The target is a helix-turn-helix protein from Serinibacter salmoneus.

Target sequence: MSVDMDRMTGAELRARRHRLGVQGPWMADRLGVRQDTYRRWESGRDPIPVRVRDEVAAVEDITDQWVETVREWIEDTGQSAPWDPLPHAQPDMVAQPQWWLQVVLRAIED

Starting minibinder sequence: NNFFDFSDFSEEDRRDYLEQLLDSIDIALRIYARKIARSGSEDIFKEFYEFLEYAAKLLEAALQ

Here is the predicted structure of the unmutated complex.
């Protein structure tokens, strides 16, 4: 049983979106597809284009930068985790209900 | 801040949101379990852990 290792599985796409704390409609828009197309990808009903792996990685790279920023903020200030978003945190992503929560959780995970 | 206005959510999107929140709580449970193990018996870490377990139980029930 061979699979194309360059393509994400629907389960992988969903898991990575959940780790980012963003909703399906937001991710669909970010990837330039209709919501129903995106849902078919996550459910495994349709194959995911190869390009999507890099596009998701780009969102993860932005998120990783904020994880490091929060780690530095905690170290510099000596305060507990900044459960409220820091100034100028990605406005479009801060609007996603759980994105900042995921940033903080990763930053305090040792 | 775990509660969000669902007025614009479909049932599928609401379920997805609650599953995502449960995943976040599972991560937090692992983090606080490690903090308890490292720091010994700090009551505040144990209280947060117990709260997170209770929250996870409620979410699991809501997803049944």
């Amino acid at each position: 049983m061979s699979v194309d290792m360059d393509r994400m599985t629907g389960a992988e796409l969903r898991a990575r979106r959940h780790r980012l704390g963003v909703q399906g409609p937001w991710m669909a828009d970010r990837l330039g597809v209709r919501q129903d197309t995106y849902r078919r990808w996550e459910s495994g009903r349709d194959p995911i284009p190869v390009r999507v792996r890099d596009e998701v990685a780009a969102v993860e790279d932005i998120t990783d930068q904020w994880v490091e920023t929060v780690r530095e903020w905690i170290e510099d200030t000596g305060q507990s985790a900044p459960w409220d978003p820091l100034p100028h945190a990605q406005p479009d992503m801060v609007a996603q209900p759980q994105w900042w929560l995921q940033v903080v959780l990763r930053a305090i995970e040792d | 801040n775990n509660f969000f206005d669902f007025s614009d959510f479909s049932e599928e999107d609401r379920r997805d949101y609650l599953e995502q929140l449960l995943d976040s709580i599972d991560i937090a449970l692992r983090i606080y379990a490690r903090k308890i193990a490292r720091s010994g018996s700090e009551d505040i870490f144990k209280e947060f852990y117990e709260f997170l377990e209770y929250a996870a139980k409620l979410l699991e029930a809501a997803l049944q």

All structures and binding outcomes here are computed predictions rather than measurements.

Following Q20->L/I31->H, predicted binding to the target is greatly reduced. In the binder's first helix, Q20 lies against target H18, G21 and Q98 and hydrogen bonds to Q98 and the V22 backbone, while I31 packs against target L105, I108 and E109. The mutant cannot be placed on the target with confidence. Leucine gives up the hydrogen bonds and histidine brings polarity to a largely hydrophobic patch, so either could be responsible.

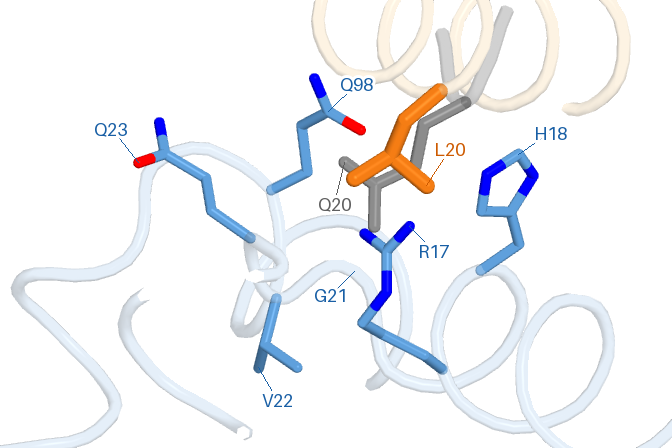
Q20->L near target H18, G21, V22 and Q98, with the old side chain in gray, the new one in orange and target residues in blue. Dashes in these pictures mark polar contacts in a single prediction; the text goes by what most predictions agree on, which may be fewer bonds.

The Q20->G/I27->T mutant's predicted affinity for the target falls sharply, again with no reliable bound arrangement. Glycine removes the side chain at position 20 and tends to destabilize helices. Threonine replaces an isoleucine that only grazes target Q102 and L105. The glycine looks the more disruptive, but the mutations are not tested apart.

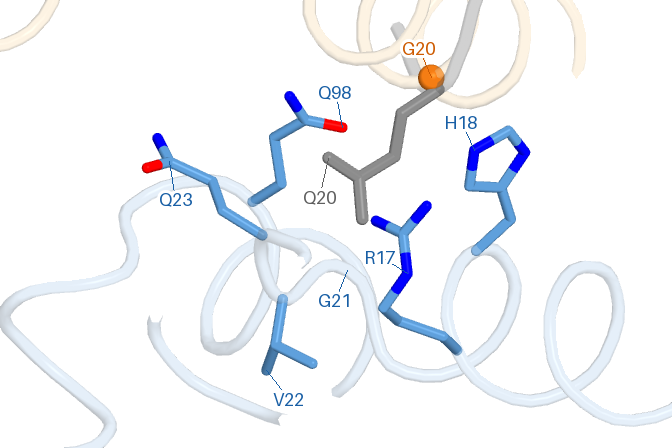
Q20->G near target H18, G21, V22 and Q98.

With N1->T/D23->E in place, the binder is predicted to bind the target better. Position 1 has no lasting target contact in either form. In the first helix, D23 hardly reaches target H18, whereas the longer E23 hydrogen bonds to it. That reach is the likelier explanation, though the terminal mutation may contribute. Both enter the parent sequence.

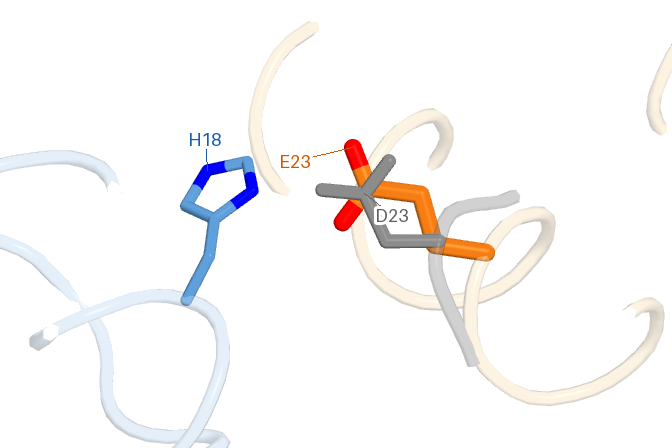
D23->E beside target H18.

Following Q20->I, modelled binding is enhanced. Q20 hydrogen bonds to the backbone of target H18 and V22; isoleucine gives this up, along with the G21 contact, but still packs against target H18 and Q98. Elsewhere, binder F4, K35 and E47 gain contacts with target P97, the I108 backbone and S80, respectively. A branched nonpolar side chain seems to seat the helix better, and the glutamine's hydrogen bonds appear dispensable. I20 joins the parent sequence.

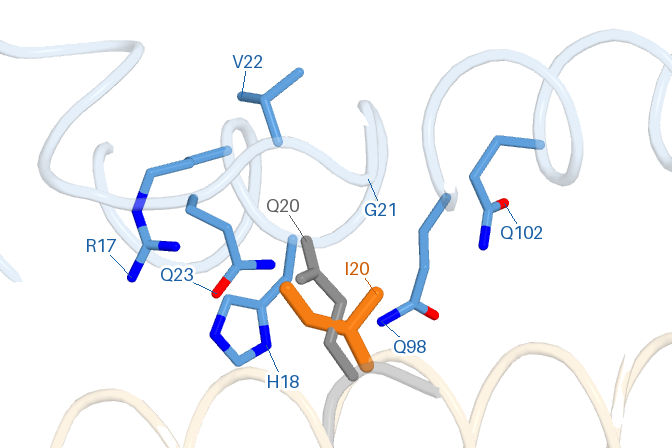
Q20->I among target H18, G21, V22 and Q98.

The S24->I/S41->T mutant's predicted affinity increases. S24, a helical turn beyond I20, touches target L101 and hydrogen bonds to Q102. Isoleucine trades that bond for broader packing across target Q98, L101 and Q102, plausibly covering the leucine and the glutamines' nonpolar stems better. Binder F3 also settles onto target A95 and P97, while F9, D16 and L21 lose contacts. Loop position 41 stays off the target, so I24 is the probable contributor. Both mutations are carried forward.

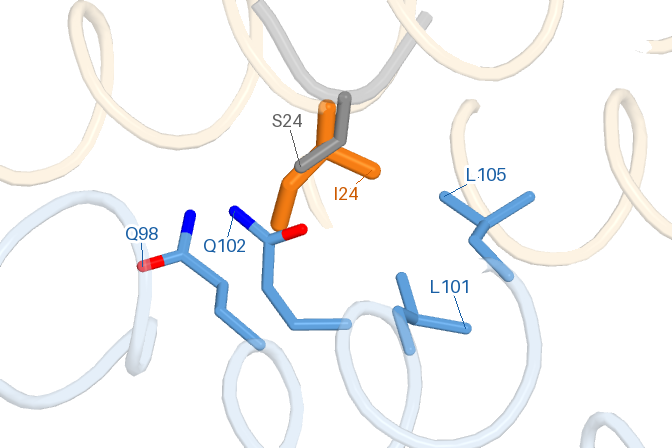
S24->I facing target Q98, L101, Q102 and L105.

With F51->I in place, the binder is expected to bind much worse. F51, in the second helix, rests against target W83. Isoleucine keeps that contact and adds target L105, but binder F3 leaves target A95 and P97, and E47 loses its hydrogen bond to the target A81 backbone. The local contacts do not explain so large a drop; the phenyl ring may fit the tryptophan better or support the binder's own fold. The parent sequence keeps F51.

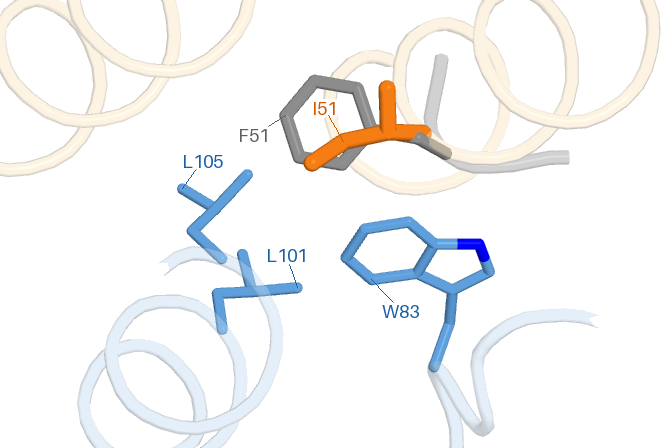
F51->I near target W83, L101 and L105.

Following E50->M, predicted binding is essentially unaltered. E50, also in the second helix, only brushes target S80 and W83, and methionine merely brushes W83. This edge position seems too distant for added hydrophobicity to help, and the mutation is not kept.

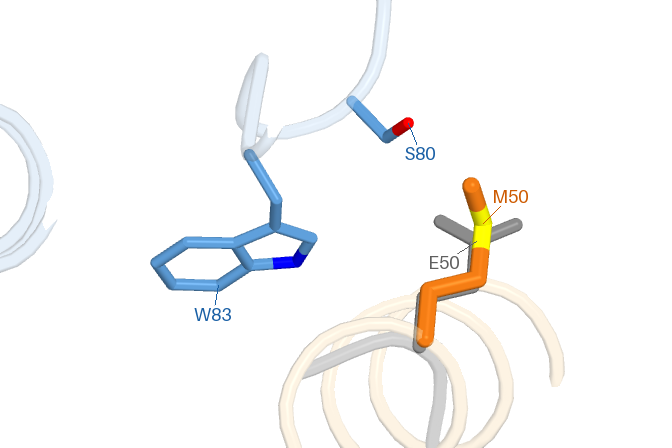
E50->M near target S80 and W83.

The R38->P/E50->I mutant's computed affinity decreases. R38, late in the first helix, forms a salt bridge with target D110, which proline cannot replace. I50 does pack against target W83, but binder E47 loses its packing there and A28 comes away from target L105. Proline may distort the helix, although the isoleucine cannot be cleared. The parent sequence stands.

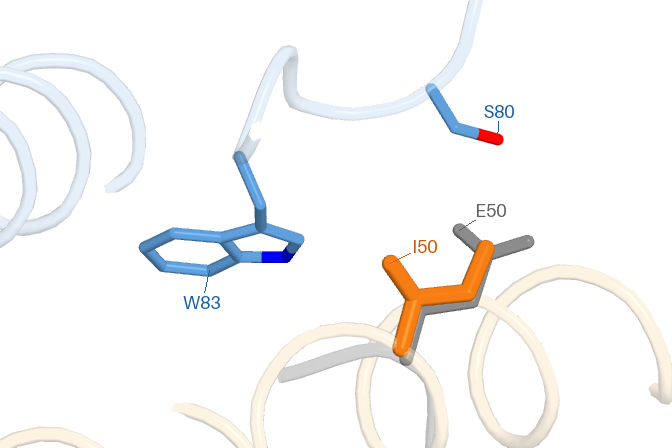
E50->I near target S80 and W83.

With F3->Y/E12->D in place, the binder is predicted to bind about the same. F3, in the N-terminal loop, packs against target A95 and P97, while tyrosine only skims V94, A95 and P97. At position 12, the shorter acid loses a faint contact with target R39. Both sites look peripheral, and neither mutation is retained.

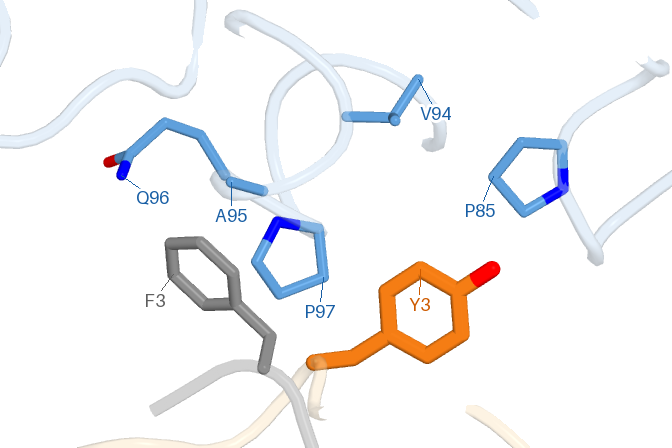
F3->Y near target V94, A95 and P97.

Following R38->E, modelled binding is about unchanged. The charge reversal removes the salt bridge to target D110. Binder R34 gains a hydrogen bond to the target E109 backbone, and binder D13 loses its salt bridge to target R39. Exposed ion pairs often contribute little, and this result suggests that the lost D110 pairing alone does not explain the R38->P/E50->I decline. R38 stays in the parent sequence.

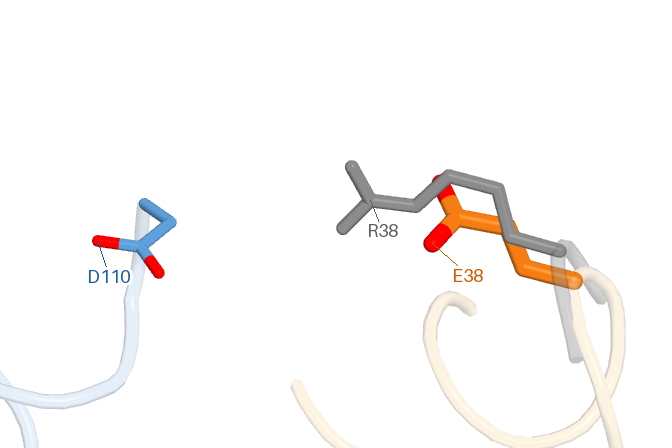
R38->E near target D110.

The F4->Q/R34->Y mutant's predicted affinity is maintained. Loop residue F4 lies on target P97, whereas glutamine makes only glancing contact with target Q23, Q96 and P97. R34 scarcely meets target E109 and D110, and tyrosine scarcely meets D110. Neither position appears to bear much load, and the parent sequence is unchanged.

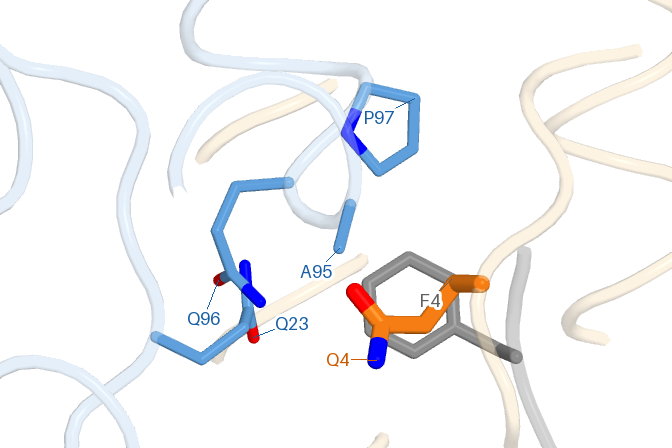
F4->Q near target Q23, Q96 and P97.

With F4->K/R38->L in place, the binder is expected to bind much as before. Neither new side chain holds a target contact, so both the packing on target P97 and the salt bridge to target D110 disappear. Binder F3 also leaves target A95, as it does in several neutral mutants. All of these contacts seem expendable. The mutations are not adopted.

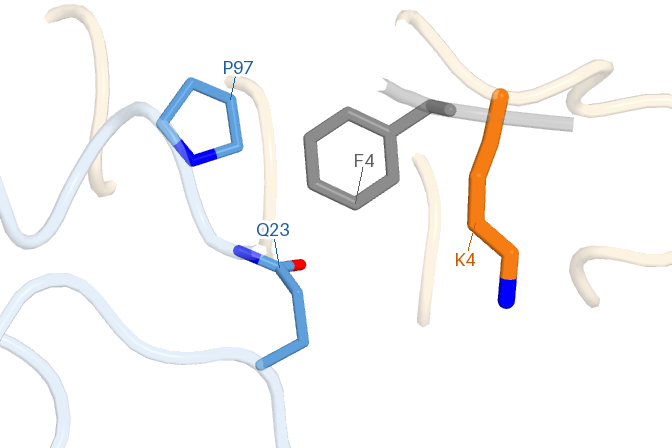
F4->K near target Q23 and P97.

Following S10->D/E19->D, predicted binding is effectively unaltered. Loop residue S10 is barely within reach of target R39, and aspartate forms a salt bridge with it. In the first helix, D19 preserves the salt bridge that E19 makes with target R14. Either acid appears to serve there, and the added ion pair brings no net gain. The parent sequence stays.

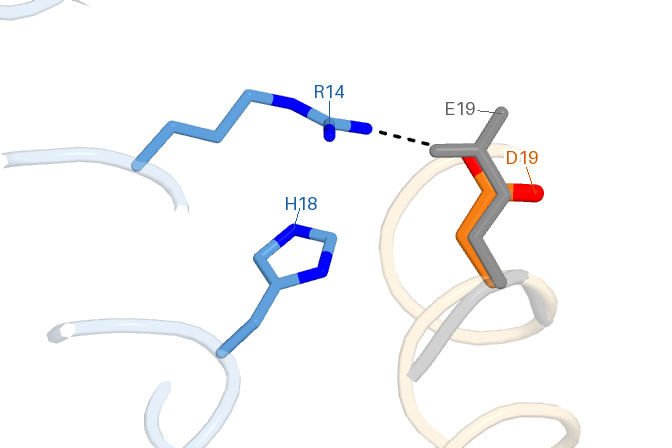
E19->D near target R14 and H18.

The Y32->T/R34->G mutant's modelled affinity drops steeply. Y32, in the first helix, spans target W83 and I108, while the smaller threonine reaches neither. Glycine removes only marginal contacts with target E109 and D110, but may loosen the helix. Farther away, binder D13 loses target P25 and R39. Since position 34 accepted tyrosine in a neutral mutant, lost aromatic packing at 32, a weakened helix or both are the likely causes. Neither mutation is kept.

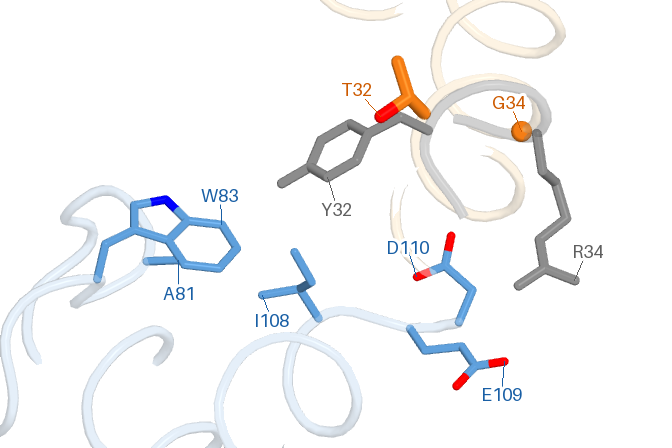
Y32->T/R34->G near target W83, I108, E109 and D110.

With F4->E/E23->Q in place, the binder is predicted to bind about equally well. E4 loses the contact with target P97, consistent with the tolerance already seen here. Q23 keeps the hydrogen bond to target H18, though not the packing, suggesting that position 23 needs reach and a polar tip more than a charge. The parent sequence is retained.

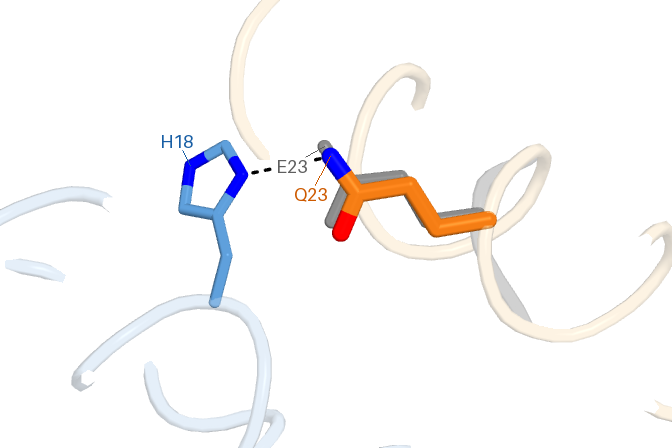
E23->Q beside target H18.

Following S10->D/I24->L, computed binding is little changed. D10 again pairs with target R39, and leucine covers the same target Q98, L101 and Q102 as isoleucine. Binder F51 gains target L101 and L105, while F3 leaves target A95 and P97. Position 24 seems to accept either aliphatic shape. The mutations are not carried forward.

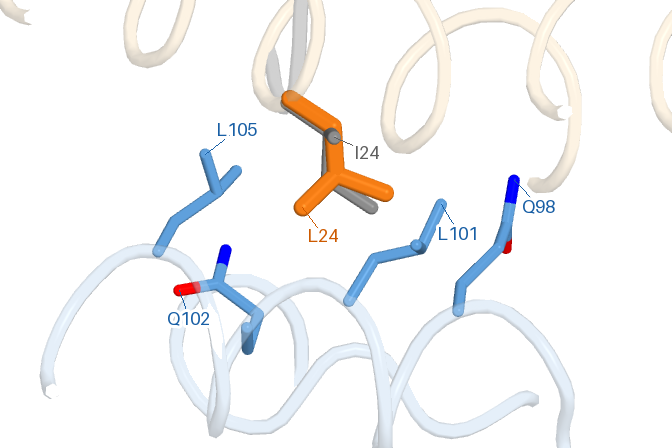
I24->L facing target Q98, L101, Q102 and L105.

The E19->Y/L58->A mutant's predicted affinity decreases. Tyrosine loses the salt bridge to target R14 and finds no replacement, and binder D16 loses its own pairing with that arginine. In the second helix, alanine is too short to reach target P97 as L58 does. Either the lost charge pairing or the lost packing could account for the decline. The parent sequence keeps E19 and L58.

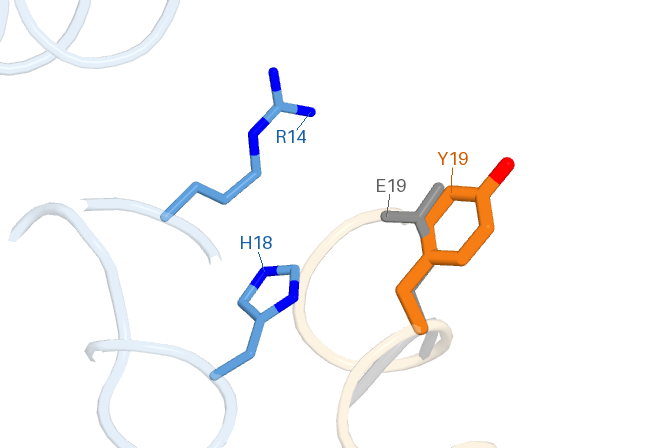
E19->Y near target R14 and H18.

With E19->K/F51->H in place, the binder is expected to bind far worse. Lysine puts a positive charge where an acid paired with target R14, and only grazes target H18. Histidine fails to hold the contact F51 makes with target W83, and binder Y32 loses that tryptophan too. Together with F51->I, this suggests a need for a large, nonpolar ring at 51, though the charge reversal may share the cost. Neither mutation is adopted.

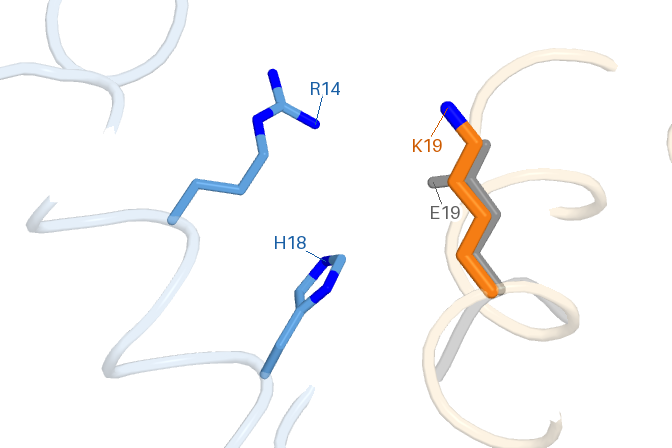
E19->K near target R14 and H18.

The best design overall carries N1->T/Q20->I/D23->E/S24->I/S41->T. It is predicted to bind far better than the starting design, and its interface is modelled with confidence.

Final sequence: TNFFDFSDFSEEDRRDYLEILLEIIDIALRIYARKIARSGTEDIFKEFYEFLEYAAKLLEAALQ

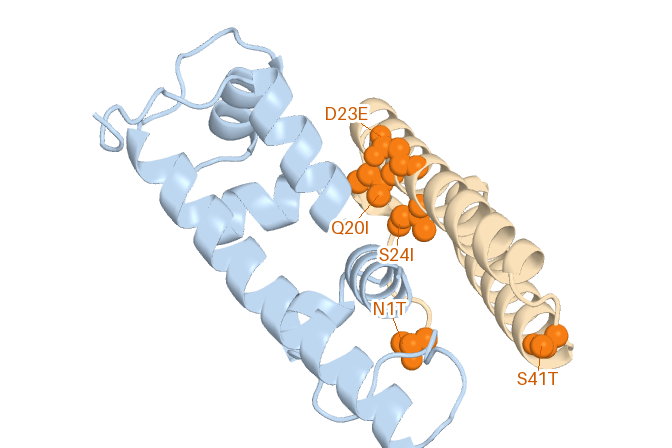
The final complex, with the target in pale blue, the binder in pale orange and side chains that differ from the start as orange spheres.

Against this target, the predictions favor a first helix with a continuous nonpolar face. Binder position 20 does well with isoleucine against target H18 and Q98, and position 24 with isoleucine or leucine across target Q98, L101 and Q102. Binder I27, A28 and I31 extend that face over target L105, with I31 also reaching I108. Around target W83, the predictions favor keeping the binder's aromatics, most clearly F51 and probably Y32. Binder L58 against target P97 may also matter.

On the polar side, the favored choices are glutamate or glutamine at binder position 23, long enough to hydrogen bond to target H18, and an acid at 19 facing target R14. Binder positions 3, 4, 10 and 50 show little preference among the residues tried, and the salt bridge from 38 to target D110 appears optional.

The predictions argue against replacing F51 with isoleucine. Less certainly, because these mutations come only in pairs, they argue against glycine or proline in the first helix, leucine at 20, polar residues at 27, 31 or 51, smaller side chains at 32 or 58, and loss of the acid at 19.